# Nanobody design against a Bradyrhizobium HEAT repeat protein

An aspartate at the end of a helix, paired with two arginines of the starting nanobody, is the landmark of this site. It begins a short acidic stretch beside a helical face rich in alanine. The target is a HEAT repeat domain-containing protein from Bradyrhizobium, possibly just one domain of it. Nothing here is measured in a lab: the structures are predicted, and each effect is judged from the prediction's score for the interface.

Target: MGKLNDADERVRCSALHTLACDRCKEGACKPEEGEVLPKAIRLLARDPDAHVRAMAIEVVGQFVHTNALAAAAVSAAQQDDENSTVRKKAGWYVPGGPIYRRTKPRLGTIGAEQSR

Starting nanobody: QVQLQESGGGLVQAGGSLTLSCAVSGLEFEYYSFGWFRQAPGKEREFVAAIRAFGDTTYYTDSVKGRFTISRDNAKNTVFLQMNSLKPEDTAVYYCAARVFGRSRRRMRESSVQYWGQGTQVTVSS

Backbone model:
């Protein structure tokens, strides 16, 4: 978490990569949404380095099905980021995007509240 | 639930000043860009000013540059519009607007706004 504020963009990017890793999320290093998501959104919105912003999308994107702010932040990045690679990656995590569809909650959850 | 509540509107003589406030609740304030839009009778709603999430970067429409100042107070979850040297042409309903962050160094687009206030009337008399 403190490495997300490092002056070196490579340190900030590496810290985000660790937080985005699915294997770490299953273990003791899995960070809480309340601590991780706000900082990742801040990096996505503010970081001058496009690689850092692209990695922030990987963290924020883990919450797009369960957190309205995360979904909105990725959608805004797709529409507004000055870097075309960041816009393209954000598009993977918005509705209709390949990662969004691949990570959608299971049918059991859907069947309880969706008759369409 | 998100609420944006404007206040501070009223009647003022040309050359006068007003400060509009927008009290914001139900969202993580620091992650949002905020703006002011206005709608004069019989006209389309137009952009006035914006302030970006995570900082003090601001943008103004040309007709208010040098007269209006947008600001935000993260501790009070409040957005302000200081309006000086008011003109009759500034008469309108003023709306507070919010969108999650934003990197554009341009004016806030109306189509990107996620939440709107109810509006407050500003009337500038000659």

Numbering is sequential along each chain, with no antibody scheme. Every candidate is made from the incumbent, the best design so far, and compared with it. Mutations are always in the nanobody.

1. Y31→K, Y32→L and F54→Y together score far below the starting design. In CDR1, Y31 lies against target P38, I41 and L69, and Y32 also meets L69. In CDR2, F54 covers target R42, A45 and R46. The candidate has no reliable placement. Lysine plausibly suits a nonpolar patch badly, but the three effects cannot be separated.

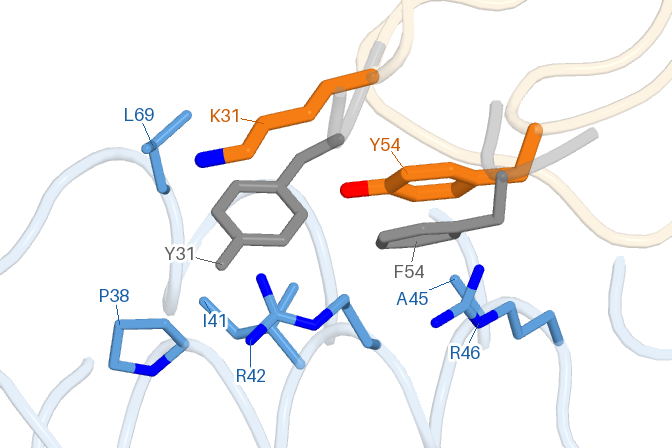
F54→Y and Y31→K near target P38, I41, R42, A45, R46 and L69, with old side chains gray, new ones orange and target residues blue. Dashes in these pictures mark polar contacts in a single prediction; only those that persist from model to model count as bonds in the text.

2. With V100→L, F101→L and G102→Q in CDR3, the nanobody is a poorer predicted binder. V100 rests on target L69, A72 and A73, F101 lies between two target helices around A45 and A76, and G102 grazes target D80. The new binding mode is uncertain, so the cause stays open.

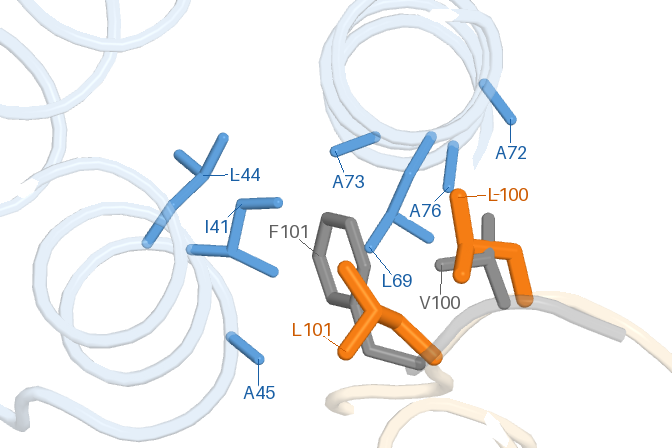
F101→L and V100→L beside target L44, A45, L69, A72, A73 and A76.

3. Y31→V with Q114→Y scores below the incumbent. Q114, at the end of CDR3, only brushes target A72, whereas Y31 spans target P38, I41 and L69. Losing that ring is the likelier cause, though the model cannot place this candidate with confidence.

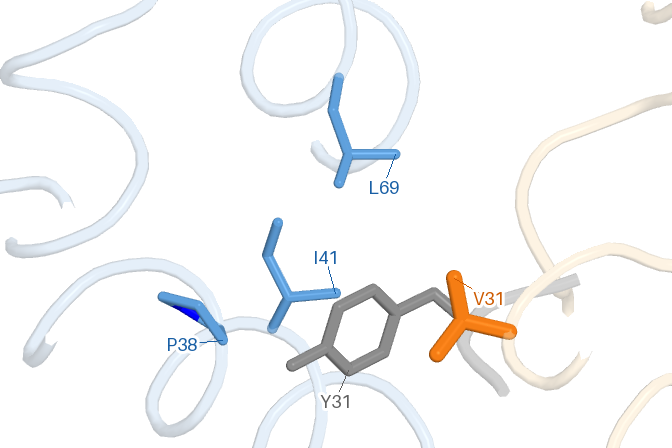
Y31→V beside target P38, I41 and L69.

4. E30→A, F54→K and S104→A give a much poorer predicted binder, with no dependable pose. E30 has a salt bridge to target R42 that alanine cannot make, and lysine at 54 would bring positive charge toward target R42 and R46. Either could hurt. S104 has only a marginal contact with target D80.

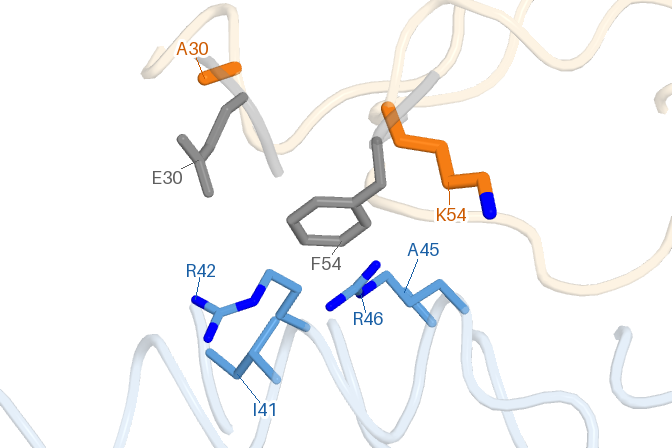
F54→K and E30→A near target I41, R42, A45 and R46.

5. Y31→F, V100→Y and Q114→V score about level with the incumbent, which stays. F31 keeps the tyrosine's contacts and adds target R42. Y100 trades target A73 for A68, and V114 has no lasting contact. The nanobody shifts, losing the salt bridges from R99 to target D80 and from R103 to target E82, so gains and losses may be cancelling.

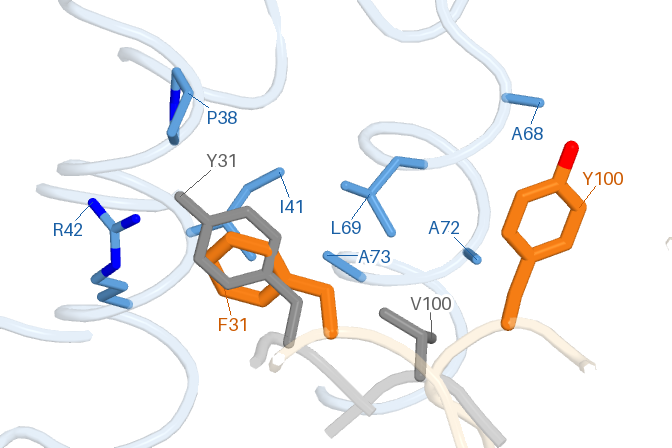
Y31→F and V100→Y among target P38, I41, R42, A68, L69, A72 and A73.

6. F101→Y makes no real difference to the score and is not kept. The phenylalanine touches target L44, A45, A73, A76 and A77, but the tyrosine meets A45 and R46 instead, while nanobody R52 comes near the like-charged target R46. That so much packing can go suggests the ring's original seat is not essential.

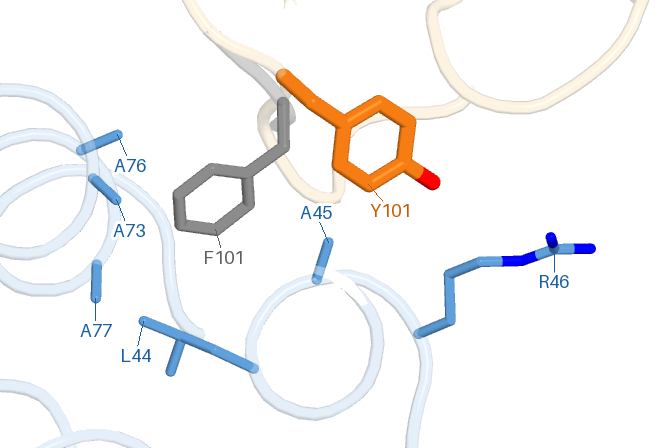
F101→Y near target L44, A45, R46, A73, A76 and A77.

7. G102→A scores above the starting design and becomes the incumbent. Both residues only graze target D80, so contacts do not explain the gain. Alanine allows fewer backbone conformations than glycine and may steady CDR3.

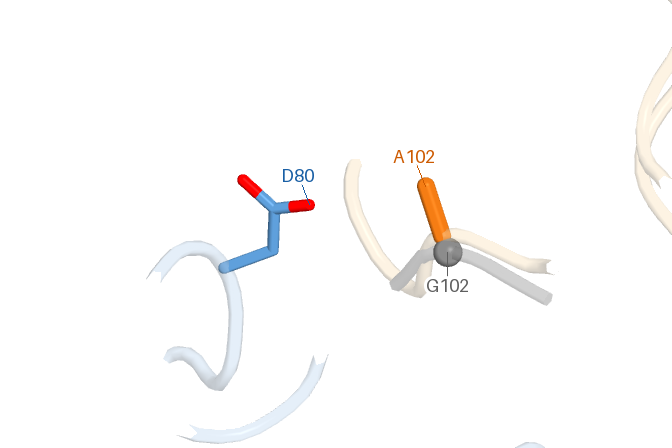
G102→A next to target D80.

8. Y31→W, Y32→R and R103→Y land far below the new incumbent, and the complex cannot be modelled reliably. R103 forms salt bridges with target D81 and E82 and hydrogen bonds to the backbone of target A45 and D47. Tyrosine lacks its charge, but the larger ring at 31 and the new charge near target L69 could also be responsible.

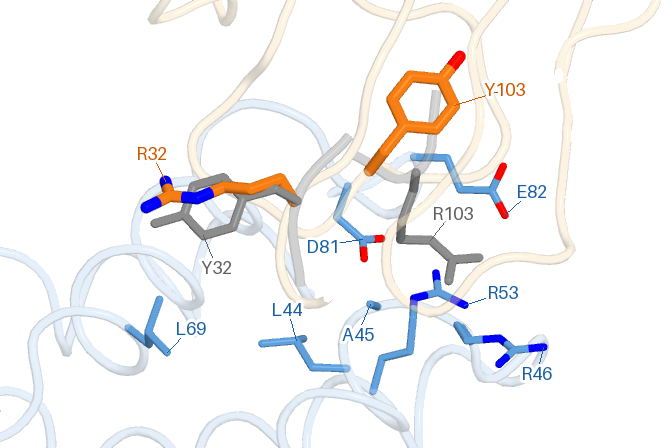
R103→Y and Y32→R near target A45, R46, R53, L69, D81 and E82.

9. R103→S alone yields a poorer predicted binder whose placement is uncertain. Serine is short and neutral, so it cannot replace the salt bridges to target D81 and E82. In this version of CDR3, the arginine appears to help anchor the loop.

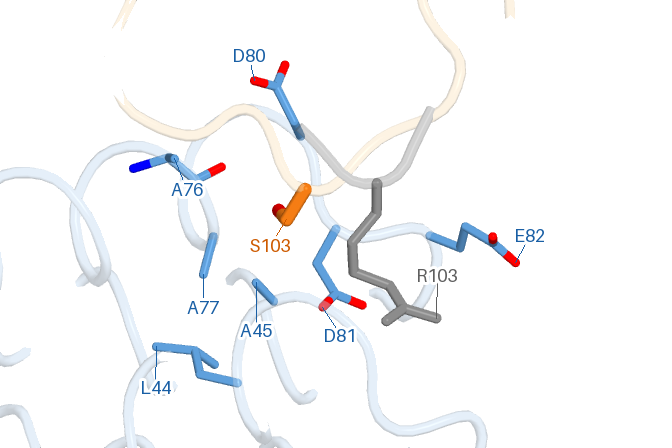
R103→S near target L44, A45, D80, D81 and E82.

10. The combination of F54→L, R99→Y and R103→H scores far below the incumbent. It removes the ring over target R42, A45 and R46, along with the arginines paired with target D80, D81 and E82. No trustworthy pose emerges. Lost charge pairing is a reasonable guess, though no mutation is isolated.

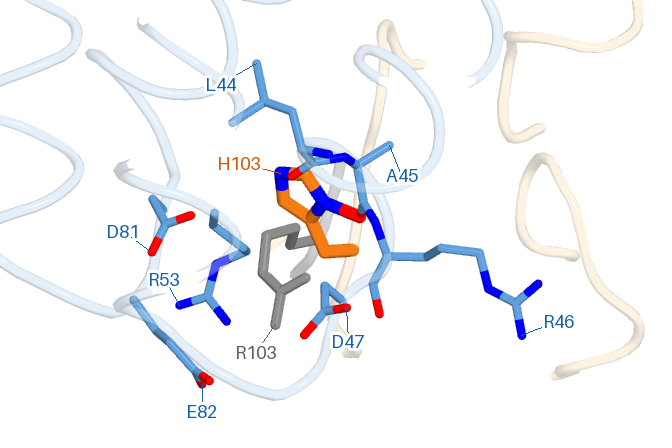
R103→H near target A45, D47, R53, D81 and E82.

11. For Y31→F, V100→A and R103→A, predicted binding is poorer and the pose unresolved. F31 can keep its contacts, as candidate 5 shows, and V100 now touches only target A72. Given candidate 9, suspicion falls mainly on the loss of R103.

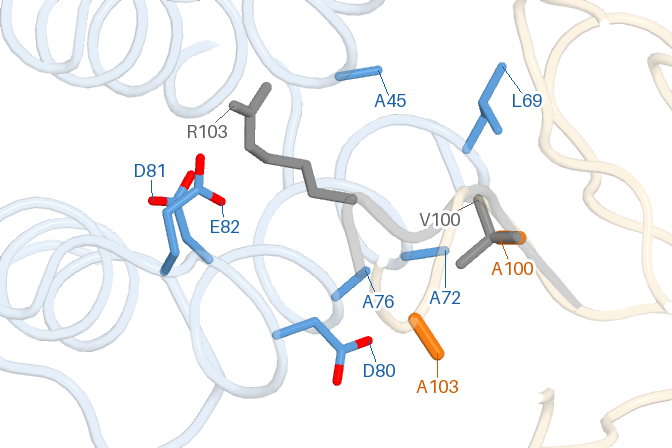
R103→A and V100→A, laid onto the earlier design's pose, near target A45, A72, D80, D81 and E82.

12. Y31→V, this time alone, scores below the incumbent. Valine keeps target L69 but no longer reaches P38 or I41. Nanobody F101 also loses target I41, L44 and A73, and new CDR3 contacts with target R46 and D80 do not compensate. The patch seems to need the breadth of a ring at 31.

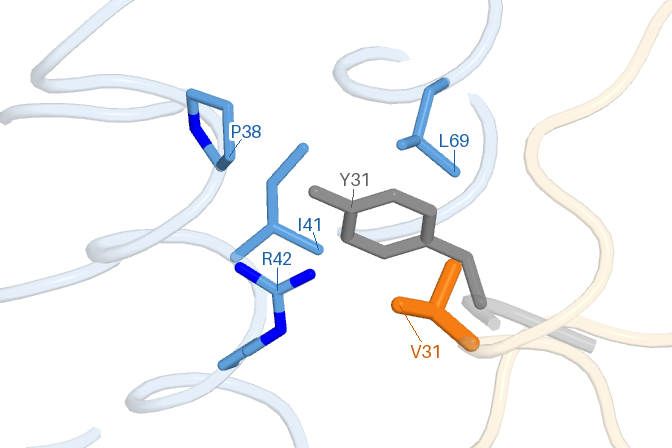
Y31→V beside target P38, I41, R42 and L69.

13. E28→P with Y31→F is a better predicted binder, and both mutations are carried forward. The contacts stay the same: position 28 meets target L69, and position 31 covers target P38, I41 and L69. Shedding a charge and a hydroxyl may suit this nonpolar surface, but neither mutation can be credited alone.

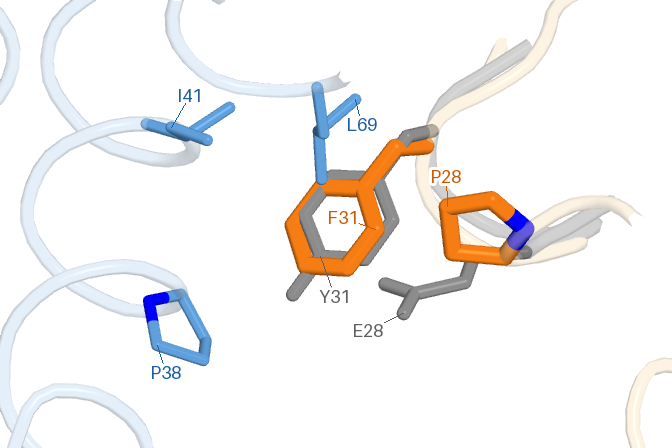
Y31→F and E28→P against target P38, I41 and L69.

14. S104→T scores below the incumbent. The serine has no persistent contact, whereas threonine hydrogen-bonds to the backbone of target D80, and nanobody R103 gains packing with target E82. These additions do not account for the drop. Perhaps the branched side chain strains the loop.

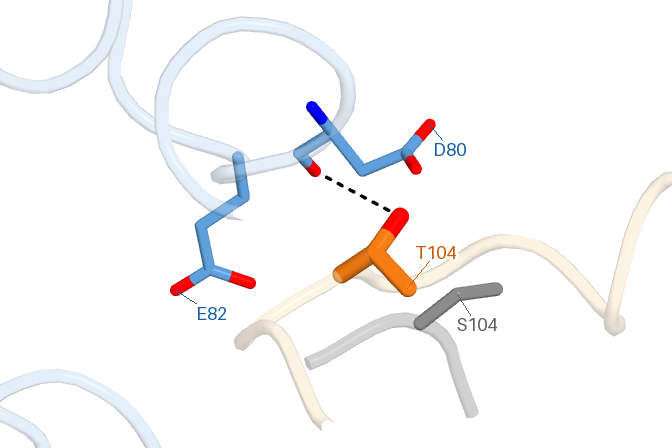
S104→T near target D80 and E82.

15. V100→A, F101→A and R107→P score far above the incumbent and replace it. A100 still meets target A72. A101 gives up the ring's packing with target I41, L44, A45 and A73, only skimming A45 and A76. Position 107 stays off the target. Nanobody R99 and A102 now reach target A76, and R103 exchanges its earlier contacts with target A45 and D47 for a hydrogen bond between its own backbone and that of A45. Smaller side chains may let CDR3 settle closer, and proline may stiffen it, but their shares are unknown.

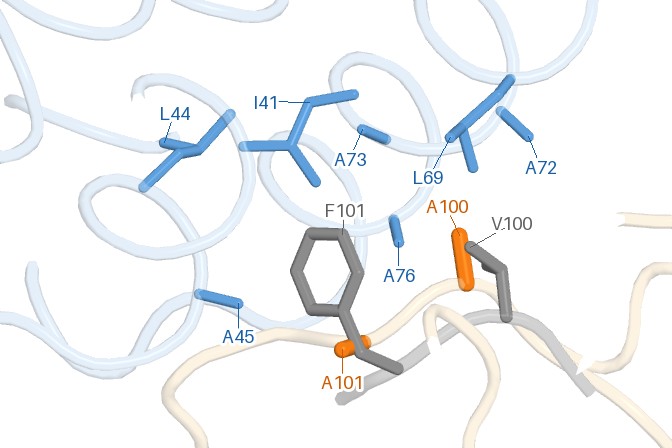
F101→A and V100→A beside target I41, L44, A45, A72, A73 and A76.

16. R52→K and R103→A leave the score about unchanged, and the incumbent stands. Neither residue at 52, in CDR2, holds a contact. A103 loses the salt bridge to target E82 and much of the arginine's packing, yet keeps the backbone hydrogen bonds to target A45 and E82. The reshaped loop appears to rely on its backbone here, which would explain the contrast with candidates 9 and 11.

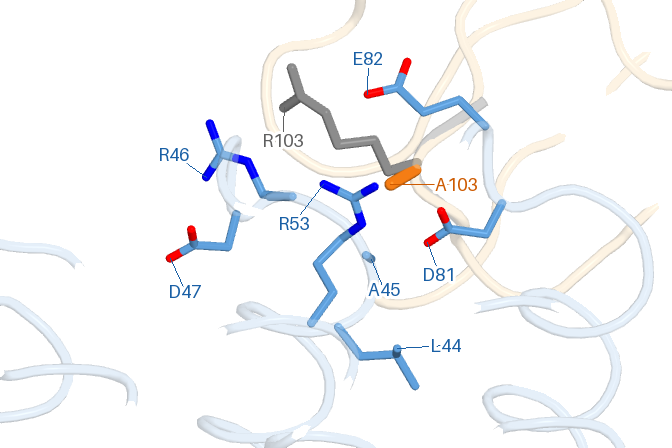
R103→A near target A45, R46, D47, R53 and E82.

17. P28→M ties roughly with the incumbent and is not adopted. Methionine touches target L69 as proline does, suggesting that a nonpolar side chain is enough and proline's rigidity is not required.

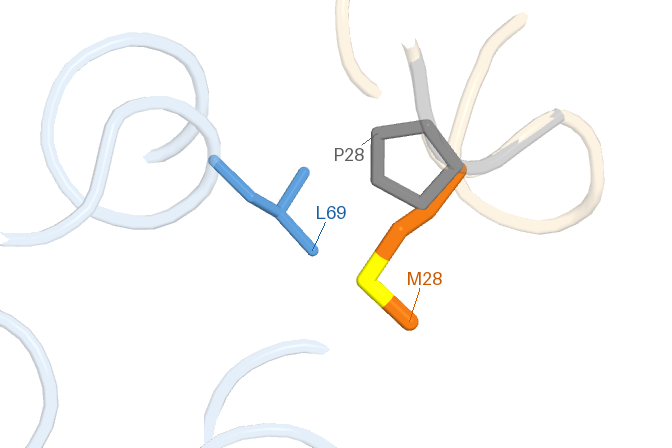
P28→M next to target L69.

18. R109→D plus S111→R, both in CDR3, makes a poorer predicted binder. R109 has a salt bridge to target D80 and a hydrogen bond to the backbone of target Q79. Aspartate loses both and puts like charge near D80, the probable cause. Position 111 only brushes Q79 with either side chain.

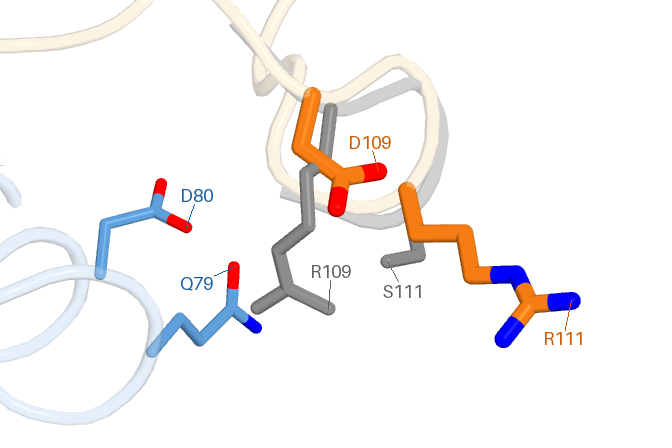
R109→D and S111→R near target Q79 and D80.

The best design is candidate 15, which carries E28→P, Y31→F, V100→A, F101→A, G102→A and R107→P. It scores far above the start, and its interface is predicted with confidence.

Final nanobody: QVQLQESGGGLVQAGGSLTLSCAVSGLPFEFYSFGWFRQAPGKEREFVAAIRAFGDTTYYTDSVKGRFTISRDNAKNTVFLQMNSLKPEDTAVYYCAARAAARSRRPMRESSVQYWGQGTQVTVSS

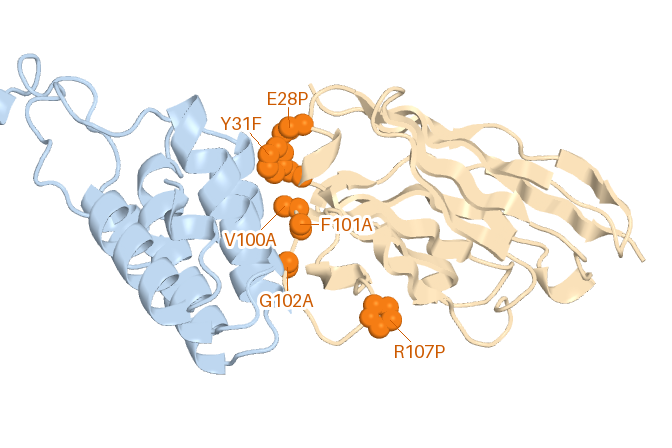
The final complex, with the target pale blue, the nanobody pale orange and side chains that differ from the start as orange spheres.

On the target's P38, I41 and L69 patch, the predictions favor phenylalanine or tyrosine at nanobody position 31 over valine, with proline or methionine at 28. F54 covers target R42, A45 and R46. Every candidate replacing it scores far lower, though always with other mutations present.

Over target A72 and A76, the predictions favor alanines at 100 to 102, with proline at 107 accompanying the largest gain. This arrangement lets the backbone at 103 hydrogen-bond to target A45 and E82. Arginine at 103 appears important in the earlier loop and dispensable in the final one.

Around target D80, the favored partners are arginines at 99 and 109, with S104 and S112 supplying hydrogen bonds. The predictions argue against threonine at 104 and, less directly, against an acid at 109 or positive charge at 31 and 54.